Engineer: The target is a ribosomal protein/NADH dehydrogenase domain-containing protein from Saccharomycetales.

Target sequence: MSQMFPKLPTGRFTRQFARLNNIANFPNSAVRVPATVNRLELVLKQNVQQGHMGLHQFKKWNLPTIQFHNPELCIVVKRVKVESKDEALKVPASLVINYTDGTSKTFDCKNKRSEDIMTQFIDLTGAEKVPDSEIPVWGRK

Starting binder: DEQERLVDEMRSIMKQALASNSIREIRRLVRRFRRVLRRLKRAERRAKRKSKVYPSYSISAEVFYLQVKVRLRIVEIAQQ

Predicted structure:
Amino acid sequence: MSQMFPKLPTGRFTRQFARLNNIANFPNSAVRVPATVNRLELVLKQNVQQGHMGLHQFKKWNLPTIQFHNPELCIVVKRVKVESKDEALKVPASLVINYTDGTSKTFDCKNKRSEDIMTQFIDLTGAEKVPDSEIPVWGRK
Amino acid sequence: DEQERLVDEMRSIMKQALASNSIREIRRLVRRFRRVLRRLKRAERRAKRKSKVYPSYSISAEVFYLQVKVRLRIVEIAQQ
């Protein structure tokens, strides 16, 4: 597929287009989620300590691309307030998939890398890769 | 509930803005979008004060996309 060759005007949009391209096509994240998935929930505390870094990275980098290709998918992040280290150690880092039949599956993301969380998301949802021709590209990418 | 309804409204406004070729209409939709966004942020702050576990909805990519669309349309008009 040839790249879109008329560039939009000027380098003043270069950073914006780089960000849009990243939103549309973060690695391994341009997927279509089957209609059997009703809702996606993430459970994490407000900071990344005690094994929450991977899920935080998933939320920050993978989730926008997932949402971009699945505009009707309800994605909610549940934040848990913690007042002590003992309490923080007990908070899960969870990815919860709710299916239209009323069932759900929960993946424990504690101490997992965002790449592993993305792989598990695909497995649990049955999500399929968006063909490259259907992924928008802004500017000279 | 309240946050989810507000997100649905924001997405509806975004759809209208993406379909529009009128700068005046897009600016009006952006102003309305910003009002709903302020209500969403207030609703999140209320939930945070009231509960140990509170919901948050991520729409930052949509906000950014709308901002870029507006800037691109202004540039396109200026080049004519």

Analyst: All structures and binding effects here are model predictions, so experiments might show something different.

Engineer: If I change the binder's Ser56 to Asp, does predicted binding go down?

Analyst: Yes, it drops. This strand position keeps its backbone pairing with target Val77 and adds salt bridges to target Lys59 and Arg79, but binder Tyr57 loses its packing on target Val76. That loss may offset the attractive charges. The starting design remains our template.

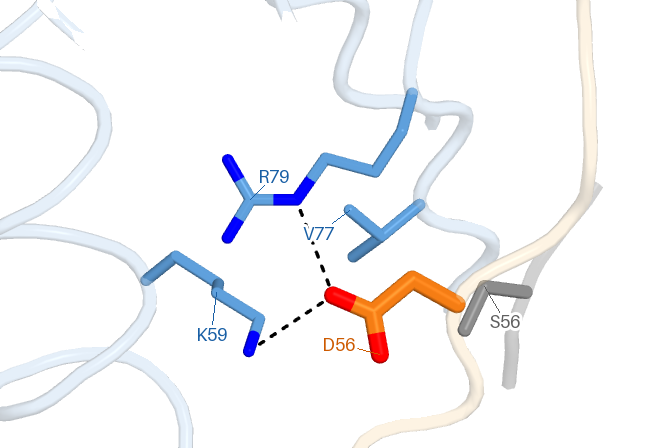
Ser56 to Asp near target Lys59, Val77 and Arg79, with the old side chain gray, the new one orange and target residues blue. These views use one predicted model apiece and draw its polar contacts as dashes; a bond that most other predictions lack is treated as absent in the text.

Engineer: Is Val68 to Asn likely to make the binder stickier?

Analyst: No, likely less sticky. Valine in the binder's third helix rests against target Gln16 and Leu20, while asparagine keeps only Leu20. Binder Leu72 also loses target Phe13. A polar amide probably suits this greasy patch poorly.

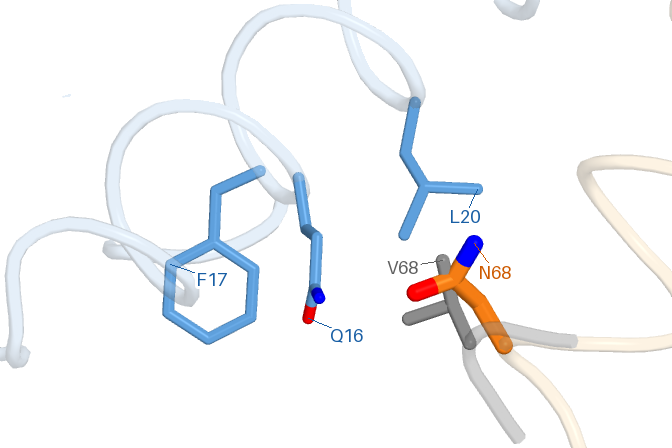
Val68 to Asn beside target Gln16, Phe17 and Leu20.

Engineer: If the binder carried Glu4 to Asp, Lys52 to Leu and Val75 to Gln, would binding get stronger?

Analyst: No, it is predicted to weaken. Asp4 still pairs with target Arg39, and Gln75 still meets target Phe13. In the loop, Leu52 keeps the backbone pairing with target Lys81 but cannot form lysine's salt bridge to target Glu87. That is a plausible cost, though the edits aren't separated.

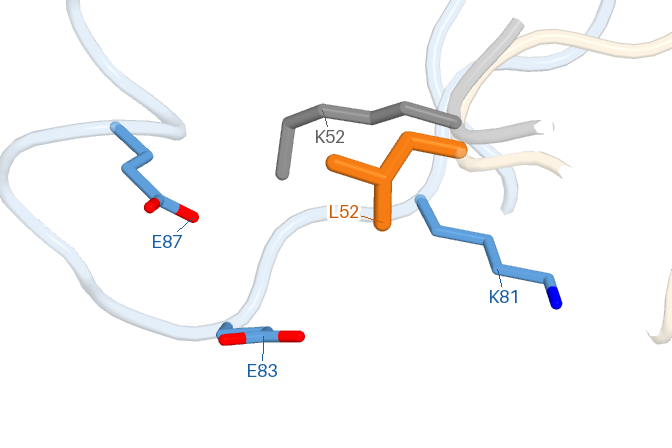
Lys52 to Leu near target Lys81, Glu83 and Glu87.

Engineer: Estimate whether Lys48 to Gln, Ala61 to Trp and Arg71 to Lys improve, impair or maintain binding.

Analyst: They likely maintain it. Position 48 still bonds to target Lys81 through its backbone. Trp61 extends alanine's contact with target Ile23 to Gln67 and Phe68, while Lys71 only grazes the target's Phe13, where arginine packed. Gains and losses may cancel, and the template stays.

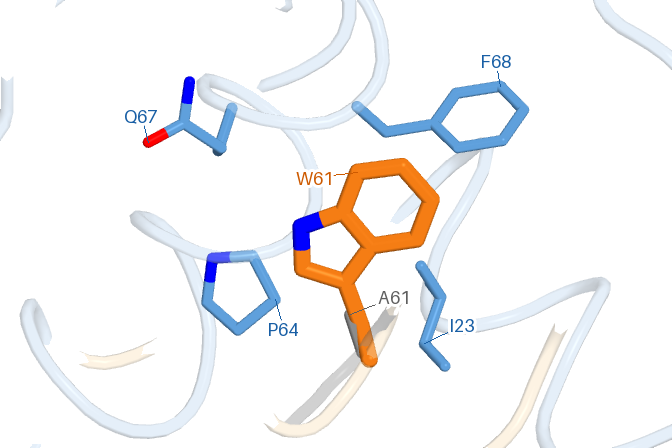
Ala61 to Trp among target Ile23, Pro64, Gln67 and Phe68.

Engineer: Do Ser56 to Ala, Tyr57 to Ser and Ala61 to Arg render the binder less effective?

Analyst: Yes, far less effective in the prediction, and the binder shifts. Ala56 preserves the strand pairing, but Ser57 gives up tyrosine's hold on target Val76. Arg61 leaves target Ile23 for Pro64 and the backbone of Lys60. Losing these hydrophobic contacts may contribute.

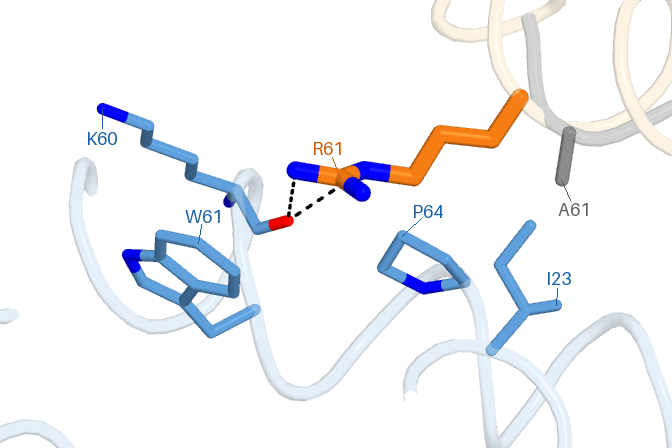
Ala61 to Arg with target Ile23, Lys60, Trp61 and Pro64.

Engineer: Do Glu4 to Arg, Phe64 to Leu and Leu72 to Ser do anything to binding at all?

Analyst: Yes, they are expected to weaken it. Reversing the charge in the first helix removes the salt bridge to target Arg39. Leu64 keeps target Arg19 and Leu20 but loses Gln16, and the small, polar Ser72 lets go of target Phe13 and Phe17. Any of these could matter.

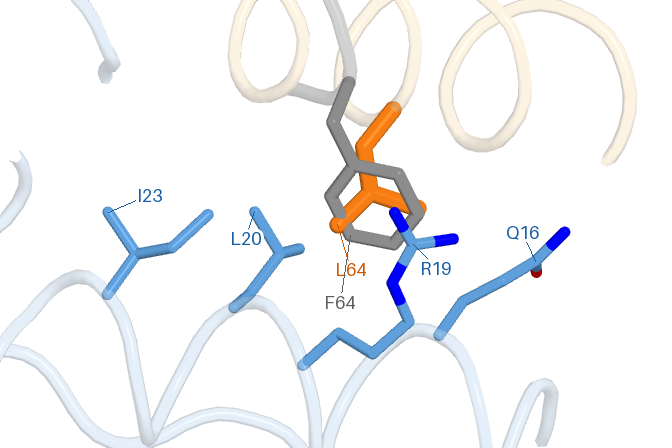
Phe64 to Leu against target Gln16, Arg19, Leu20 and Ile23.

Engineer: If I introduce Gln79 to His, does modelled binding go down?

Analyst: No, it holds steady. Glutamine near the binder's end lies against target Pro9, and histidine finds no lasting partner, so that contact seems dispensable. The template is unchanged.

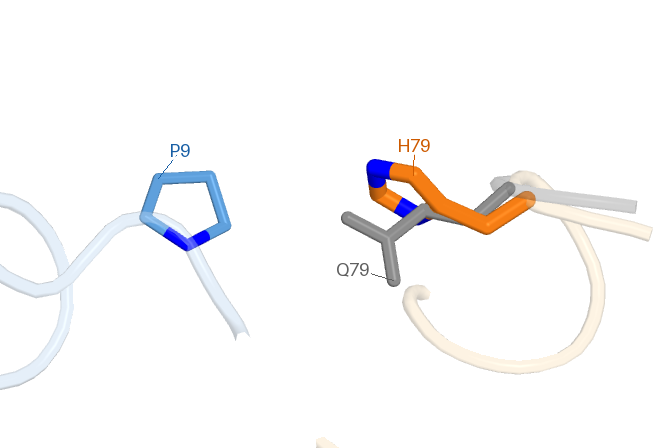
Gln79 to His near target Pro9.

Engineer: Is Lys48 to Glu likely to make the binder stickier?

Analyst: No, likely less sticky. This second-helix position keeps its backbone bond to target Lys81 and adds a hydrogen bond to target Gln46. Elsewhere, binder Arg11 loses its bond to target Gln67, and binder Lys52 loses one to the backbone of target Lys81. The contacts don't clearly explain the decline.

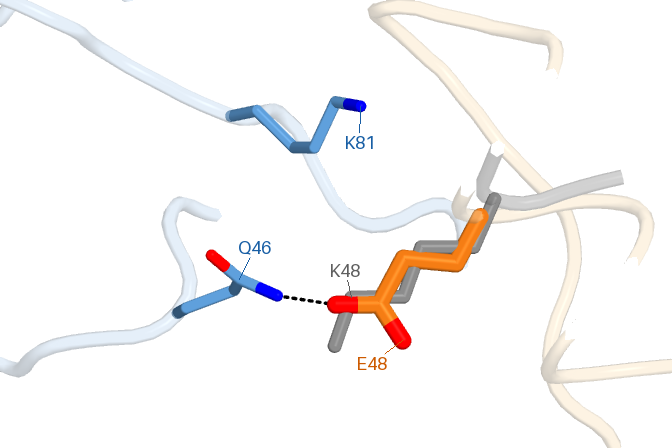
Lys48 to Glu beside target Gln46 and Lys81.

Engineer: With Lys48 to Met, Pro55 to Asp and Gln79 to Asn, would binding get stronger?

Analyst: No, predicted binding stays about the same. Met48 retains the backbone bond, and Asn79 leaves target Pro9. Where proline only brushed the target's strand, Asp55 meets Val76 and forms a salt bridge with Lys78. This mutant brings no net gain and isn't carried forward.

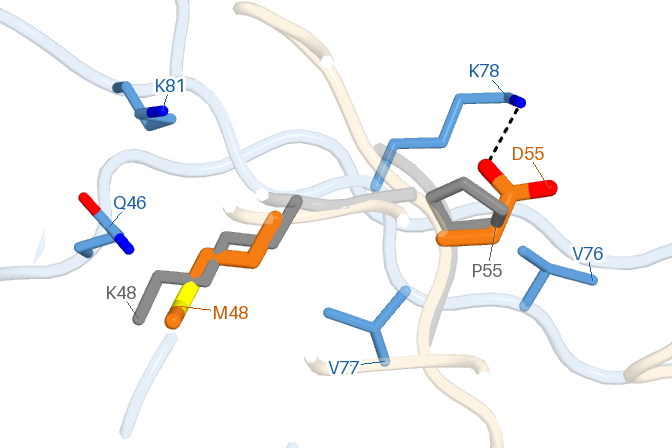
Pro55 to Asp and Lys48 to Met with target Gln46, Val76, Val77, Lys78 and Lys81.

Engineer: Estimate the effect of Tyr57 to Arg.

Analyst: It likely maintains binding, so we keep the template. Arginine's long chain takes over the loop's packing on target Val76, apparently well enough despite the like charge of target Arg39 nearby. The bonds from binder Arg11 and Lys52 that vanished with Glu48 vanish here too, so losing them needn't be costly.

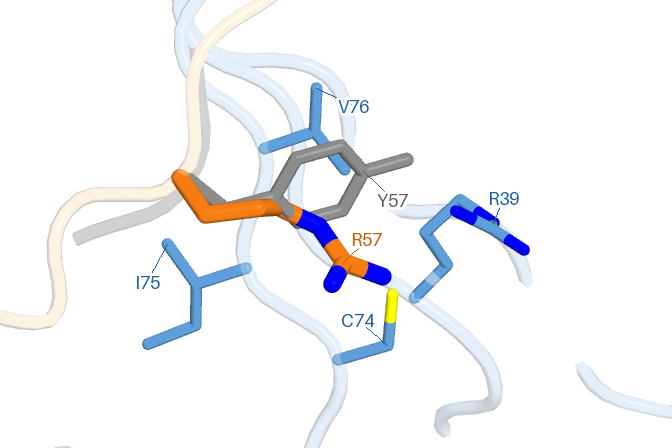
Tyr57 to Arg near target Arg39, Cys74, Ile75 and Val76.

Engineer: Do Arg11 to Lys, Tyr54 to Phe and Ser56 to Asn make the binder less effective?

Analyst: Yes, it is modelled as less effective. Lys11 drops the hydrogen bond to target Gln67. Phe54 still lies on target Arg79 and Lys81 but lacks the hydroxyl for bonding to target Gln46. Asn56 gains a bond to target Arg79, yet the combination falls short.

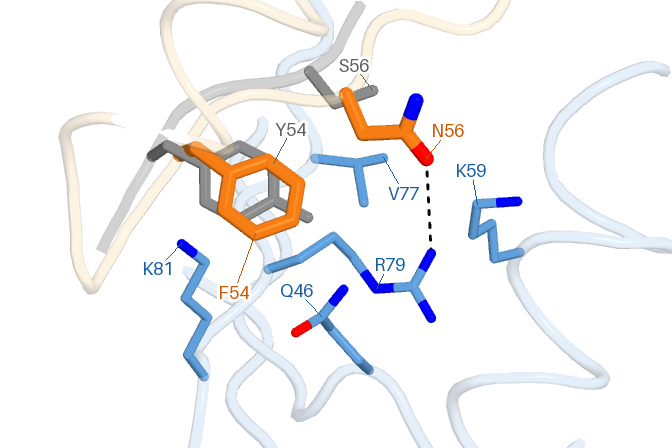
Tyr54 to Phe and Ser56 to Asn with target Gln46, Lys59, Val77, Arg79 and Lys81.

Engineer: Do Lys48 to His, Pro55 to Leu and Arg71 to Leu affect binding at all?

Analyst: Yes, they weaken it greatly in the prediction. In the template, these positions bond to target Lys81, skim the target's strand and rest on target Phe13, respectively. The mutant can't be placed reliably, so there are no new contacts to explain why.

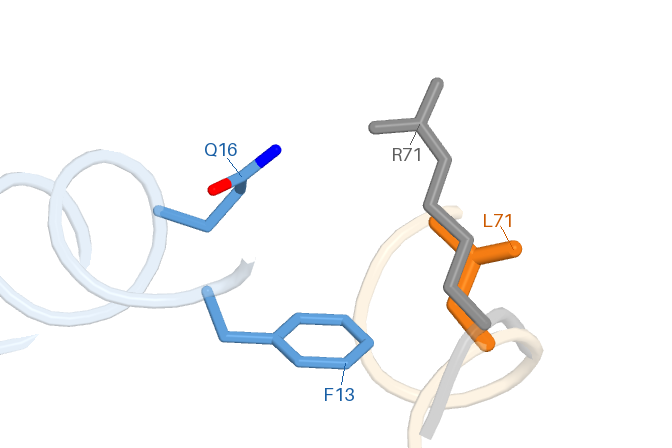
Arg71 to Leu near target Phe13 and Gln16, with the mutant laid onto the template's pose.

Engineer: If I introduce Tyr54 to Arg, does predicted binding go down?

Analyst: Yes, it drops. The backbone pairing with target Arg79 survives, but the ring's packing on target Arg79 and Lys81 goes, as does the bond to target Gln46. Binder Lys48 and Ser51 also release target Lys81. A positive charge beside target Arg79 is probably a poor substitute for the ring.

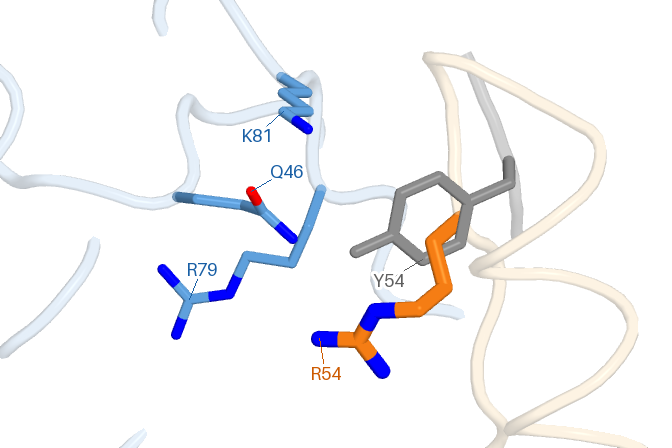
Tyr54 to Arg beside target Gln46, Arg79 and Lys81.

Engineer: Is Lys69 to Gln likely to make the binder stickier?

Analyst: Yes, likely stickier, and this mutant becomes the template. Lysine in the third helix had no steady partner. Glutamine lightly touches target Leu20 and Trp138, and binder Tyr65 gains packing on target Phe68. Removing a charge near this hydrophobic surface may help the helix settle.

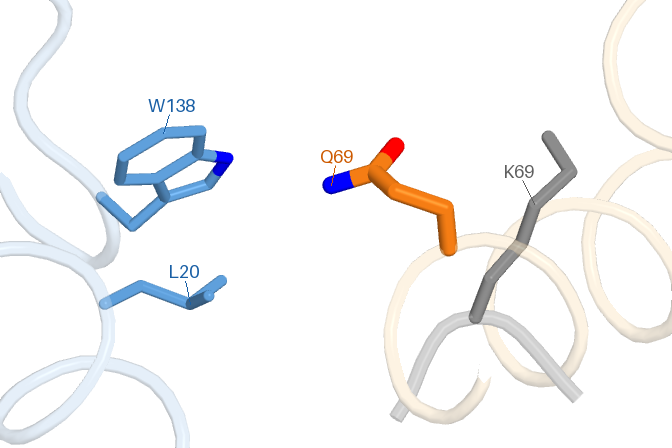
Lys69 to Gln near target Leu20 and Trp138.

Engineer: If that template carried Lys48 to Trp, Phe64 to Tyr and Gln69 to Leu, would binding get stronger?

Analyst: No, it is predicted to weaken sharply. Trp48 adds packing on target Lys81, Tyr64 reaches target Ile23 as well as its old partners, and Leu69 sits more firmly on target Trp138. The contacts don't account for the drop, but extra packing is evidently no guarantee.

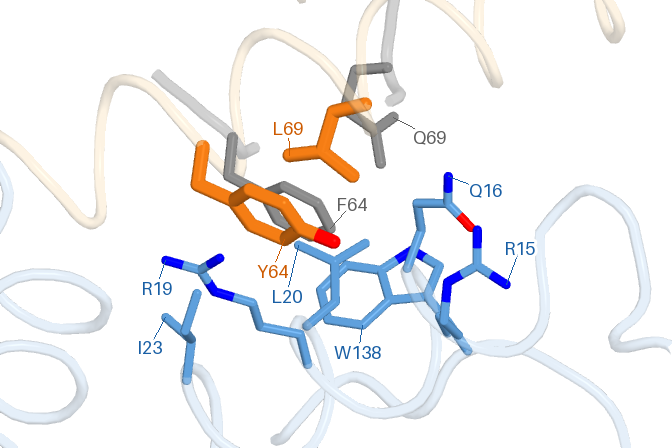
Phe64 to Tyr and Gln69 to Leu with target Arg15, Gln16, Arg19, Leu20, Ile23 and Trp138.

Engineer: Estimate the effect of Ser56 to Asp, Tyr65 to Leu and Ile74 to Glu.

Analyst: They likely improve binding by a large margin, giving a new template in a shifted pose. Asp56 keeps its pairing with target Val77 and forms a salt bridge to target Arg79. Leu65 gives up tyrosine's contacts with target Leu20, Phe68 and Trp138. Position 74, previously unengaged, now packs against and hydrogen-bonds to Trp138 as glutamate. Binder Arg11 and Lys15 engage target Glu72.

Asp56 alone hurt predicted binding in the starting design, so its effect may depend on context. The helix edits could favor the new seating, but no single edit can take the credit.

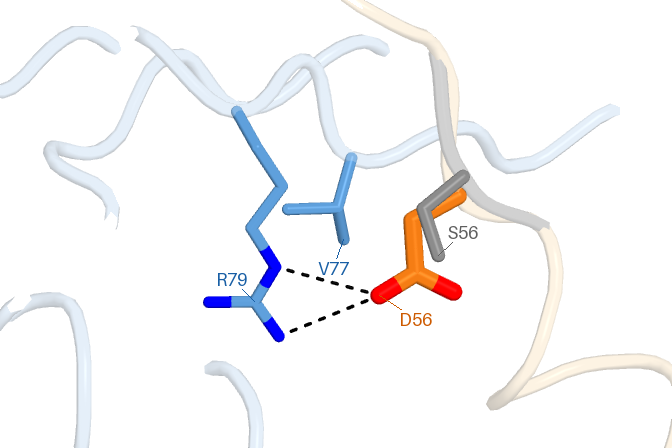
Ser56 to Asp beside target Val77 and Arg79.

Engineer: Does Ile59 to Glu render the binder less effective?

Analyst: No, it is predicted to be about equally effective. At the start of the third helix, glutamate keeps isoleucine's packing on target Lys59 and Leu63 and adds a salt bridge to that lysine. The cost of taking a charge partly out of water may cancel the gain. The template stays.

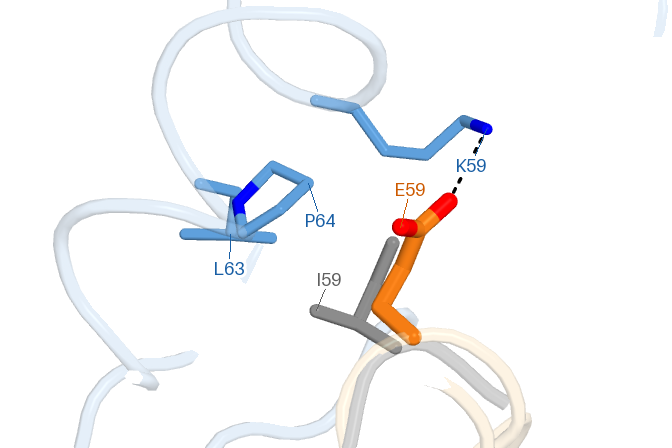
Binder Ile59 to Glu with target Lys59, Leu63 and Pro64.

Engineer: Which design comes out best, and what does this target want?

Analyst: The best carries Ser56 to Asp, Tyr65 to Leu, Lys69 to Gln and Ile74 to Glu. It is predicted to bind far better than the start, with a confidently modelled interface.

Final binder: DEQERLVDEMRSIMKQALASNSIREIRRLVRRFRRVLRRLKRAERRAKRKSKVYPDYSISAEVFLLQVQVRLREVEIAQQ

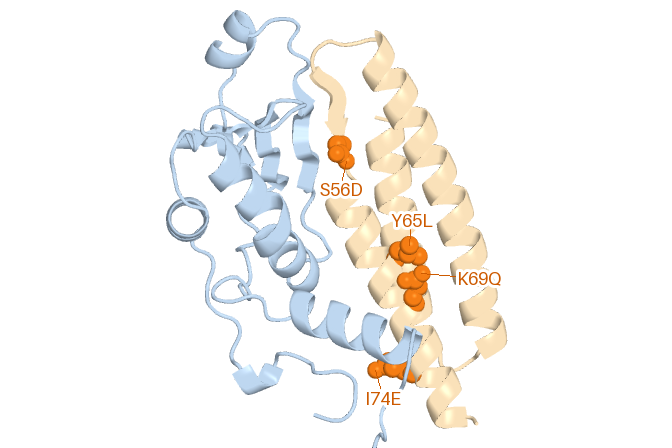
The final complex, with the target pale blue, the binder pale orange and side chains that differ from the start as orange spheres.

The predictions favor backbone pairing from binder positions 52, 54 and 56 to target Lys81, Arg79 and Val77. Around it, they favor tyrosine at binder position 54 and a side chain at 57 long enough to cover target Val76.

They also favor a largely hydrophobic face on the third helix. In the final pose, binder Val63, Leu66, Val70 and Ile77 cover target Phe68, Leu20, Phe17 and Phe13. Binder Glu74 bonds to target Trp138, and glutamine is preferred to lysine at binder position 69.

Complementary charges complete the modelled interface: binder Glu4 with target Arg39, Lys15 with target Glu72, Lys52 with target Glu87 and Asp56 with target Arg79. The predictions argue against putting a positive charge at binder position 54, placing small polar residues on the hydrophobic patch, or counting on an added salt bridge or bulkier side chain to help by itself.